# Edits to a nanobody modelled against the tail completion protein gp17

The target was the tail completion protein gp17, from Enterobacteriaceae.

Target sequence: MTEADIYLPLSGLAGGQVYPYVAPLSPDGNVSISPPWLVFSLPQENSADVFCGAAESMTTIQIDVYALTVDDARELRRLAIDALTTLGITEIRKYQDYEPDSRLYRSTFEASITW

Starting nanobody, numbered sequentially along the chain: QVQLQESGGGLVQPGGSLRLSCAASGRSISNFAASWFRQAPGKEREFVATASPNGDIKFYADSVQGRFTVSRDNAKNTVYLQMNSLKPEDTAVYYCAIVEALSVFSSTEYWGQGTQVTVSS

All structures and binding outcomes described here were computed, not measured.

(1) The first round made V99I in CDR3, where valine only grazed the target's Ser11 and Gly12. The variant showed a predicted loss of affinity, so the starting sequence remained the working design, the basis for editing and comparison. Isoleucine grazed the same two residues, and the contacts did not explain the loss.

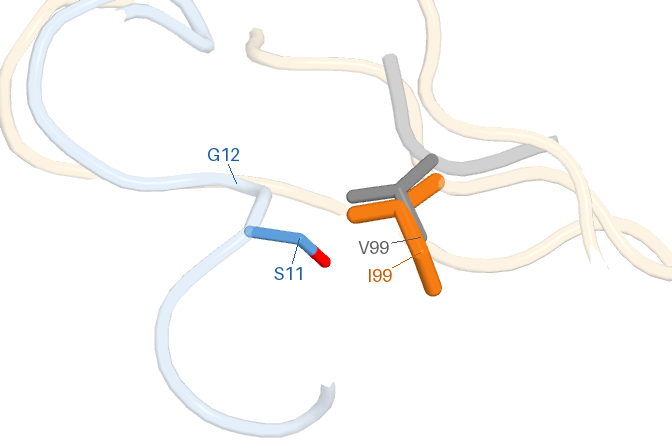
V99I beside the target's Ser11 and Gly12, with the old side chain gray, the new one orange and target residues blue. Only one of the repeated predictions is pictured each time, with dashes for its possible hydrogen bonds; the text goes by what most predictions agree on, which may be fewer bonds.

(2) A101D replaced a CDR3 alanine that rested on the target's Gly15. Predicted affinity turned out far lower, and the edit was discarded. The variant could not be placed reliably on the target. This glycine-rich loop probably offered little to compensate a carboxylate for the water it would shed.

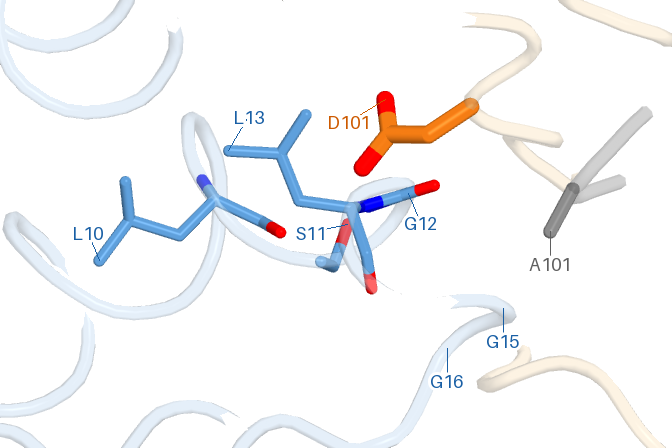
A101D laid onto the earlier design's pose, near the target's Ser11, Gly12, Gly15 and Gly16.

(3) A33W changed a CDR1 alanine that lay against the target's Tyr7. Relative to the working design, the computed outcome was a large loss, and alanine stayed. No dependable binding arrangement emerged, most likely because a space suited to a methyl group could not hold an indole ring.

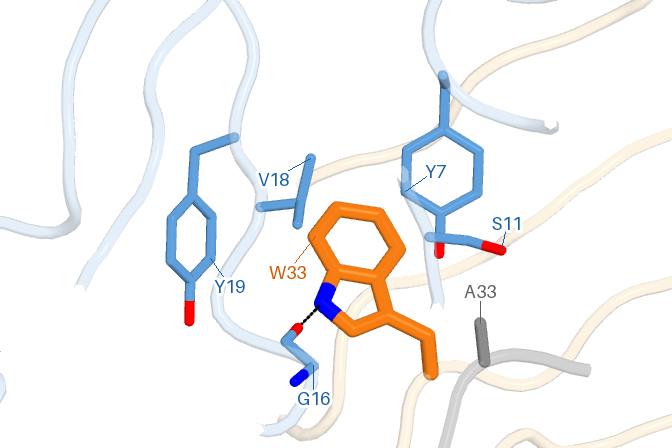
A33W with the target's Tyr7, Ser11, Gly16, Val18 and Tyr19.

(4) F105Y added a hydroxyl to the CDR3 phenylalanine that sat against the target's helical residues Asp72, Glu75, Leu76 and Leu79. The variant lost predicted affinity and was dropped. Tyrosine kept the last three contacts and formed a hydrogen bond to Asp72, but that bond may not have repaid the cost of partly burying polar groups.

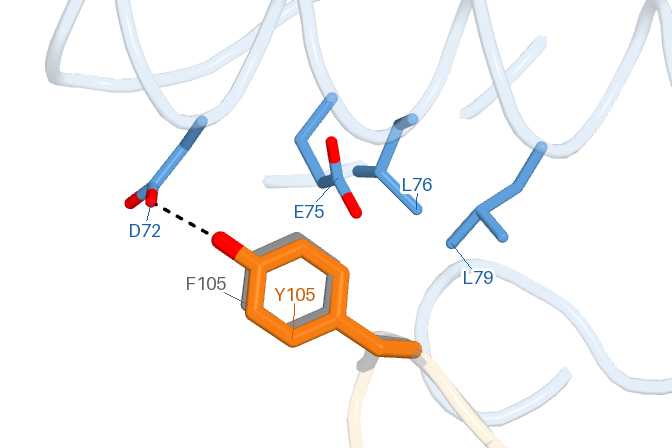
F105Y with the target's Asp72, Glu75, Leu76 and Leu79.

(5) This round combined F59G and A101G. In CDR2, Phe59 had touched the target's Glu3, Ala4, Tyr7 and Pro20, while the binder's Ala101 had touched Gly15. Modelled affinity fell steeply, and neither edit was kept. The complex had no trustworthy geometry. Both glycines removed packing surface and probably loosened the backbone, but their effects could not be separated.

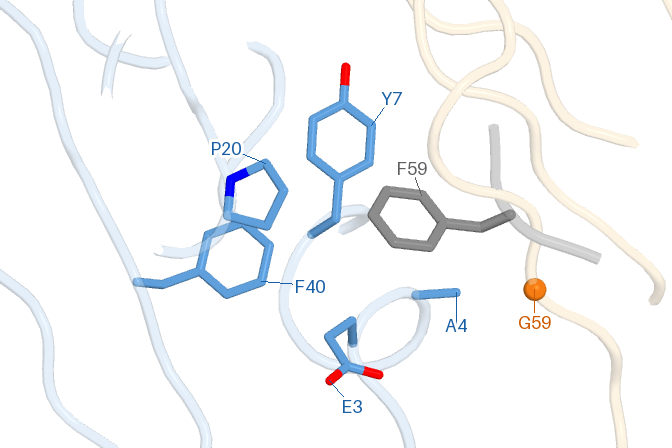
F59G with the target's Glu3, Ala4, Tyr7, Pro20 and Phe40.

(6) S52N altered a CDR2 serine that only brushed the target's Tyr7. The predicted outcome was a gain, and the variant became the working design. Asparagine packed against Tyr7, suggesting that its longer side chain closed a small gap beside the ring.

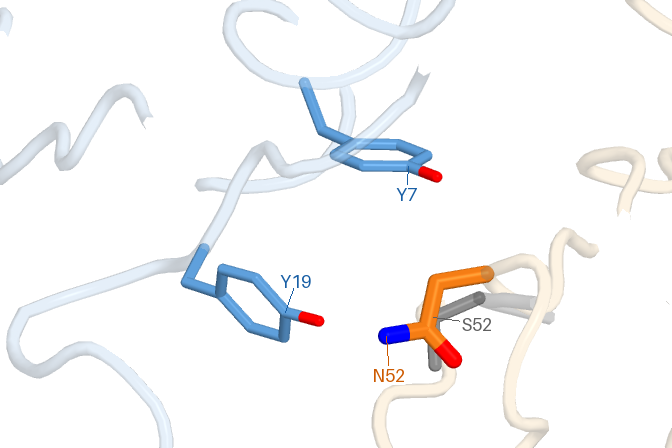
S52N with the target's Tyr7 and Tyr19.

(7) N52S and F105V were made together, at positions touching the target's Tyr7 and its Asp72-to-Leu79 helical patch, respectively. The variant suffered a large predicted loss and was set aside. It could not be positioned with confidence. Because N52S merely restored the starting serine, this was the starting design with F105V alone, which implicated a valine probably too short to cover the patch.

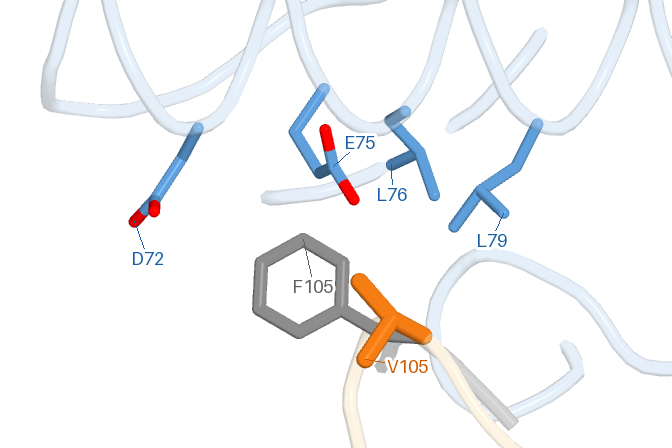
F105V with the target's Asp72, Glu75, Leu76 and Leu79.

(8) A101P replaced the binder's alanine over the target's Gly15. Computed affinity turned out higher, and the edit joined S52N in the working design. Proline touched the same glycine and gained no new partner. Its ring may have presented more nonpolar surface to the exposed target backbone, or steadied CDR3.

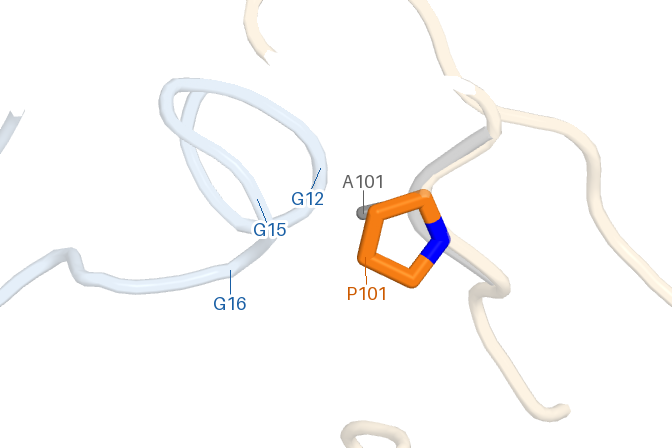
A101P with the target's Gly12, Gly15 and Gly16.

(9) The next round paired S35V in CDR1 with V99E. The old residues had only skimmed the target, Ser35 at Leu8 and Val99 at Ser11 and Gly12. Against the working design, the predicted outcome was a draw, and neither edit was retained. Val35 packed against Leu8, while Glu99 lay against Ser11 and Gly12, hydrogen bonding to the serine and to the glycine's backbone. The binder's Asn54 also gained a hydrogen bond to the target's Tyr19. Desolvating the glutamate may have offset these additions.

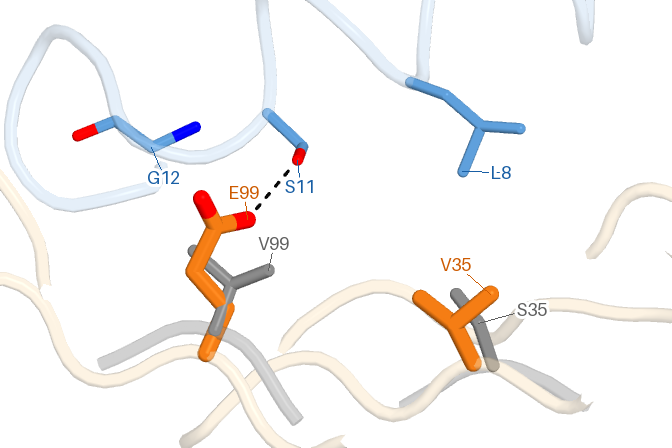
V99E and S35V with the target's Leu8, Ser11 and Gly12.

(10) V104M and F105N changed adjacent CDR3 residues. Val104 had touched the target's Ala14 and Pro36, with a backbone-to-backbone hydrogen bond to Ala14, and Phe105 had covered the helical patch. The variant was predicted to bind far more weakly and was rejected. Met104 kept the hydrogen bond and Pro36, trading its packing on Ala14 for Asp72 and Leu76, while Asn105 reached only Leu79. Losing the aromatic ring was a plausible cause, although neither edit was tested alone.

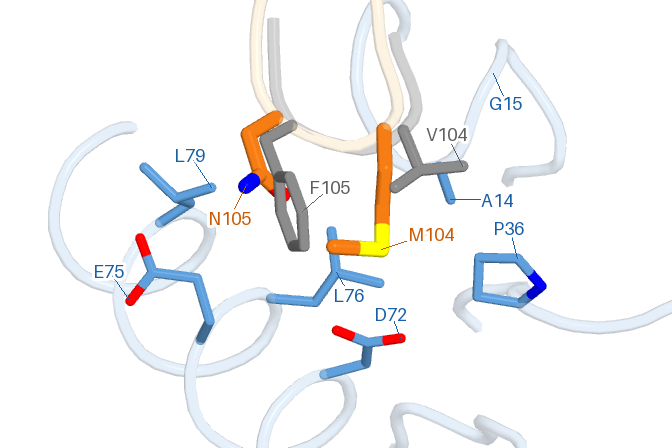
V104M and F105N with the target's Ala14, Pro36, Asp72, Glu75, Leu76 and Leu79.

(11) S107L enlarged a CDR3 serine that lay against the target's Gly12. Predicted affinity turned out much lower, so serine stayed. Leucine touched the same glycine, leaving the loss unexplained by contacts, though a bulky group may have fitted poorly so near the target backbone.

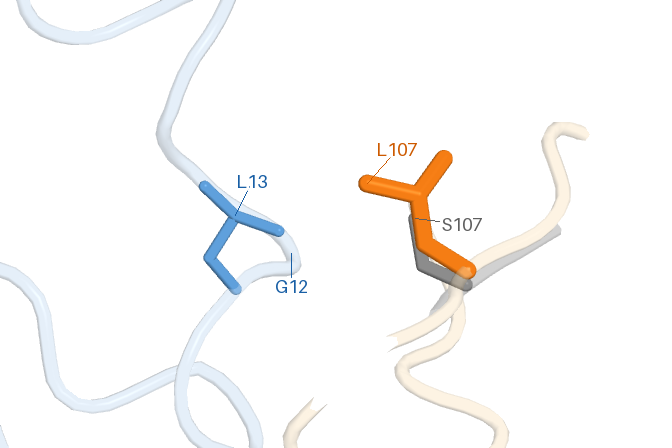
S107L with the target's Gly12 and Leu13.

(12) I57V shortened a CDR2 isoleucine resting on the target's strand residues Tyr19 and Pro20. The computed outcome was roughly level with the working design, which was left unchanged. Valine held both contacts, and the binder's Phe59 additionally reached the target's Phe40. The extra carbon of isoleucine appeared dispensable.

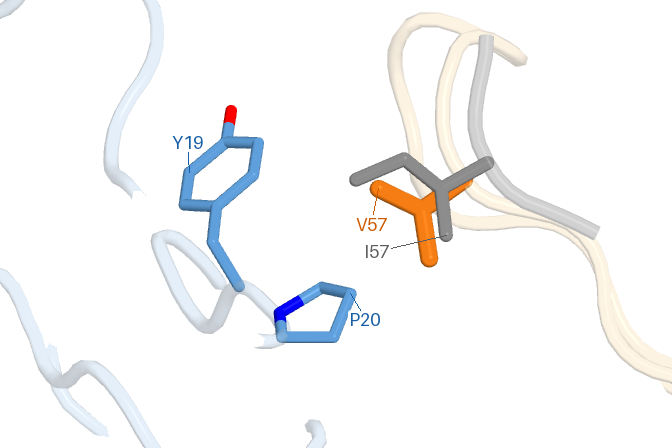
I57V with the target's Tyr19 and Pro20.

(13) K58T replaced a CDR2 lysine that had no persistent contact with the target. The variant showed about equal predicted affinity and was not adopted. Threonine made no lasting contact either, consistent with a position that contributed little to the interface.

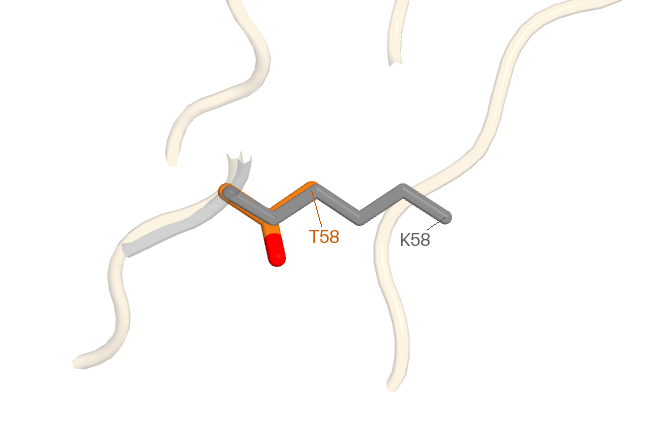
K58T, with no target residue near enough to be drawn.

(14) A33M changed the CDR1 alanine, which in the working design only lightly touched the target's Tyr7. Modelled affinity turned out far lower, and the edit was abandoned. Methionine reached Tyr7, Tyr19 and Pro20, but the binder shifted. Its Asn31 gained hydrogen bonds to the target's Tyr19 and Ser32 and packed against Ile33. Meanwhile, the binder's Thr50 left Leu8, Ile57 left Tyr19, and Val104 lost its backbone bond to Ala14. As with tryptophan, the larger side chain seemed incompatible with the original seating.

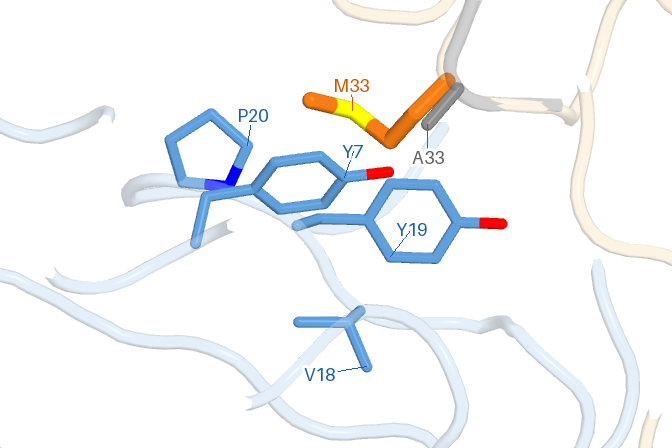
A33M with the target's Tyr7, Val18, Tyr19 and Pro20, the old binder laid onto the new pose.

(15) This round combined F32S and I57V. The binder's Phe32, in CDR1, had no consistent target contact, while Ile57 lay on the target's Tyr19 and Pro20. The predicted outcome was a gain over the working design, and both edits were carried forward. Ser32 stayed off the target, Val57 kept both partners, and Phe59 again reached the target's Phe40. Since I57V alone had been neutral, the gain apparently needed F32S, by itself or in combination. The contacts did not show why.

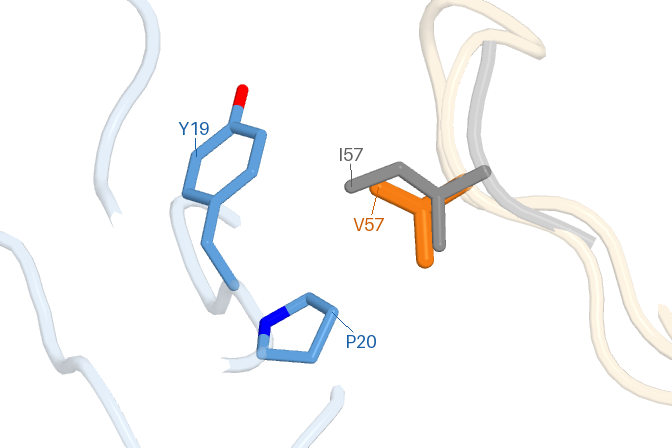
I57V with the target's Tyr19 and Pro20.

(16) P53H replaced a CDR2 proline at the fringe of the target's Tyr7 and Gly16. The variant roughly matched the working design in predicted affinity and was not kept. Histidine grazed Gly16 and Tyr19, and the binder's Ala33 lost its packing against Tyr7. This peripheral position seemed able to accept either ring.

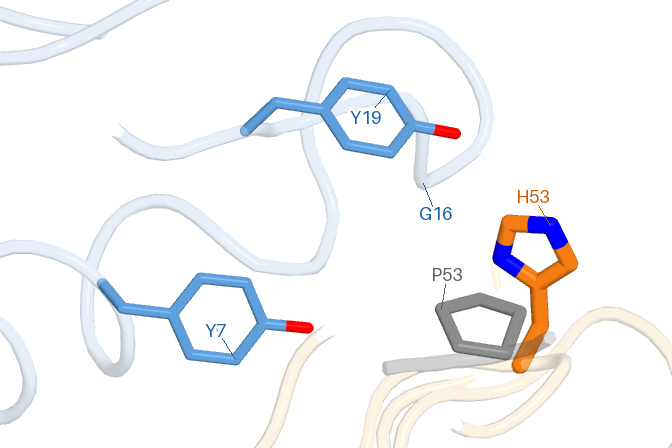
P53H with the target's Tyr7, Gly16 and Tyr19.

(17) S103N altered a CDR3 serine in marginal contact with the target's Gly12 and Gly15. Computed affinity was essentially unchanged, and serine remained. Asparagine was just as loosely engaged with both glycines, probably because either polar side chain stayed mostly in solvent.

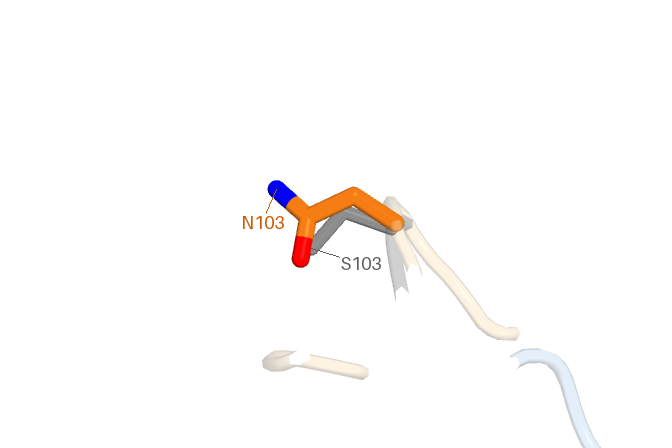
S103N, with no target residue close enough to appear.

(18) P101I replaced the binder's proline over the target's Gly15. The predicted outcome was about even with the working design, which kept proline. Isoleucine spread across Gly12, Gly15 and Gly16. The binder's Asp56 gained packing and a hydrogen bond with the target's Tyr19, while Ala33 lost its packing against Tyr7. The tie suggested that nonpolar coverage of this loop could serve as well as proline's rigidity.

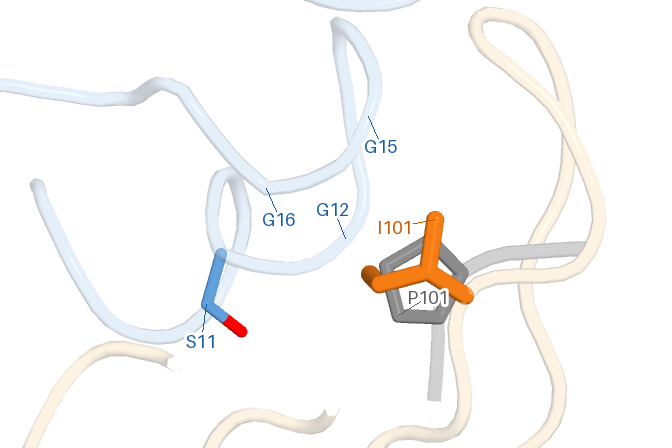
P101I with the target's Ser11, Gly12, Gly15 and Gly16.

(19) V57R introduced a charge where the binder's valine met the target's Tyr19 and Pro20. The variant had much the same predicted affinity and was not taken up. Arginine preserved both contacts and hydrogen bonded to the backbone of the target's Val22. Its aliphatic stem probably stood in for valine, with the new bond adding little net benefit.

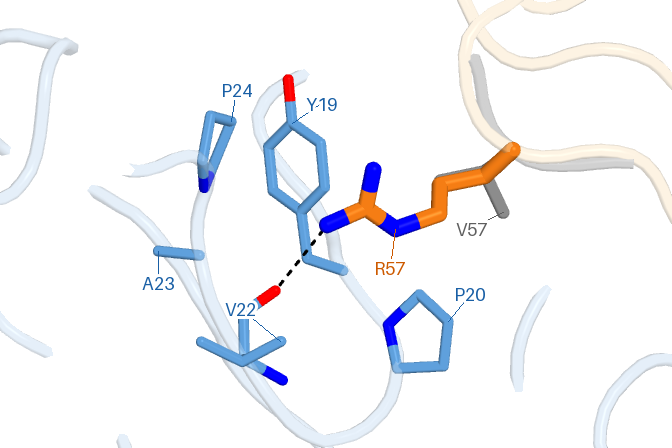
V57R with the target's Tyr19, Pro20, Val22, Ala23 and Pro24.

The best design overall came from round 15 and carried F32S, S52N, I57V and A101P. It had a confidently modelled interface and was predicted to bind far better than the starting nanobody.

Final sequence: QVQLQESGGGLVQPGGSLRLSCAASGRSISNSAASWFRQAPGKEREFVATANPNGDVKFYADSVQGRFTVSRDNAKNTVYLQMNSLKPEDTAVYYCAIVEPLSVFSSTEYWGQGTQVTVSS

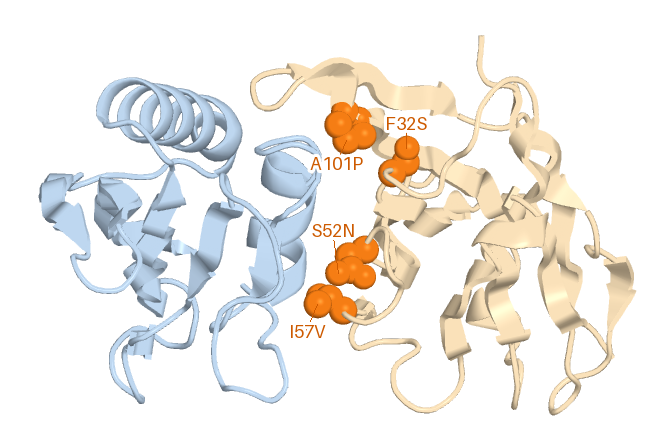
The whole final complex, with the target pale blue, the binder pale orange and side chains that differ from the start as orange spheres.

The predictions favored a binder that covered three regions of gp17. Around the target's first helix, the binder's Phe47 lay against Ala4 and Leu8, Thr50 against Tyr7 and Leu8, and Phe59 against Glu3, Ala4 and Tyr7, extending to Pro20 and Phe40. Position 33 needed to stay small. Asparagine was preferred to serine at 52, although its Tyr7 contact was not a steady feature of the final model. Nearby, position 57 accepted isoleucine, valine or arginine over the target's Tyr19 and Pro20.

Along the target's glycine-rich loop, the predictions favored nonpolar proline or isoleucine at binder position 101, a small serine at 107, and a seating that preserved Val104's backbone bond to Ala14. On the target's helix bearing Leu76 and Leu79, they favored phenylalanine at binder position 105. Away from the contacts, serine at binder position 32 was favored alongside Val57.

The changes to avoid, by these predictions, were bulk at 33 or 107, aspartate at 101, isoleucine at 99, paired glycines at 59 and 101, and smaller or more polar residues at 105. An added hydrogen bond was not in itself a sign of better predicted binding.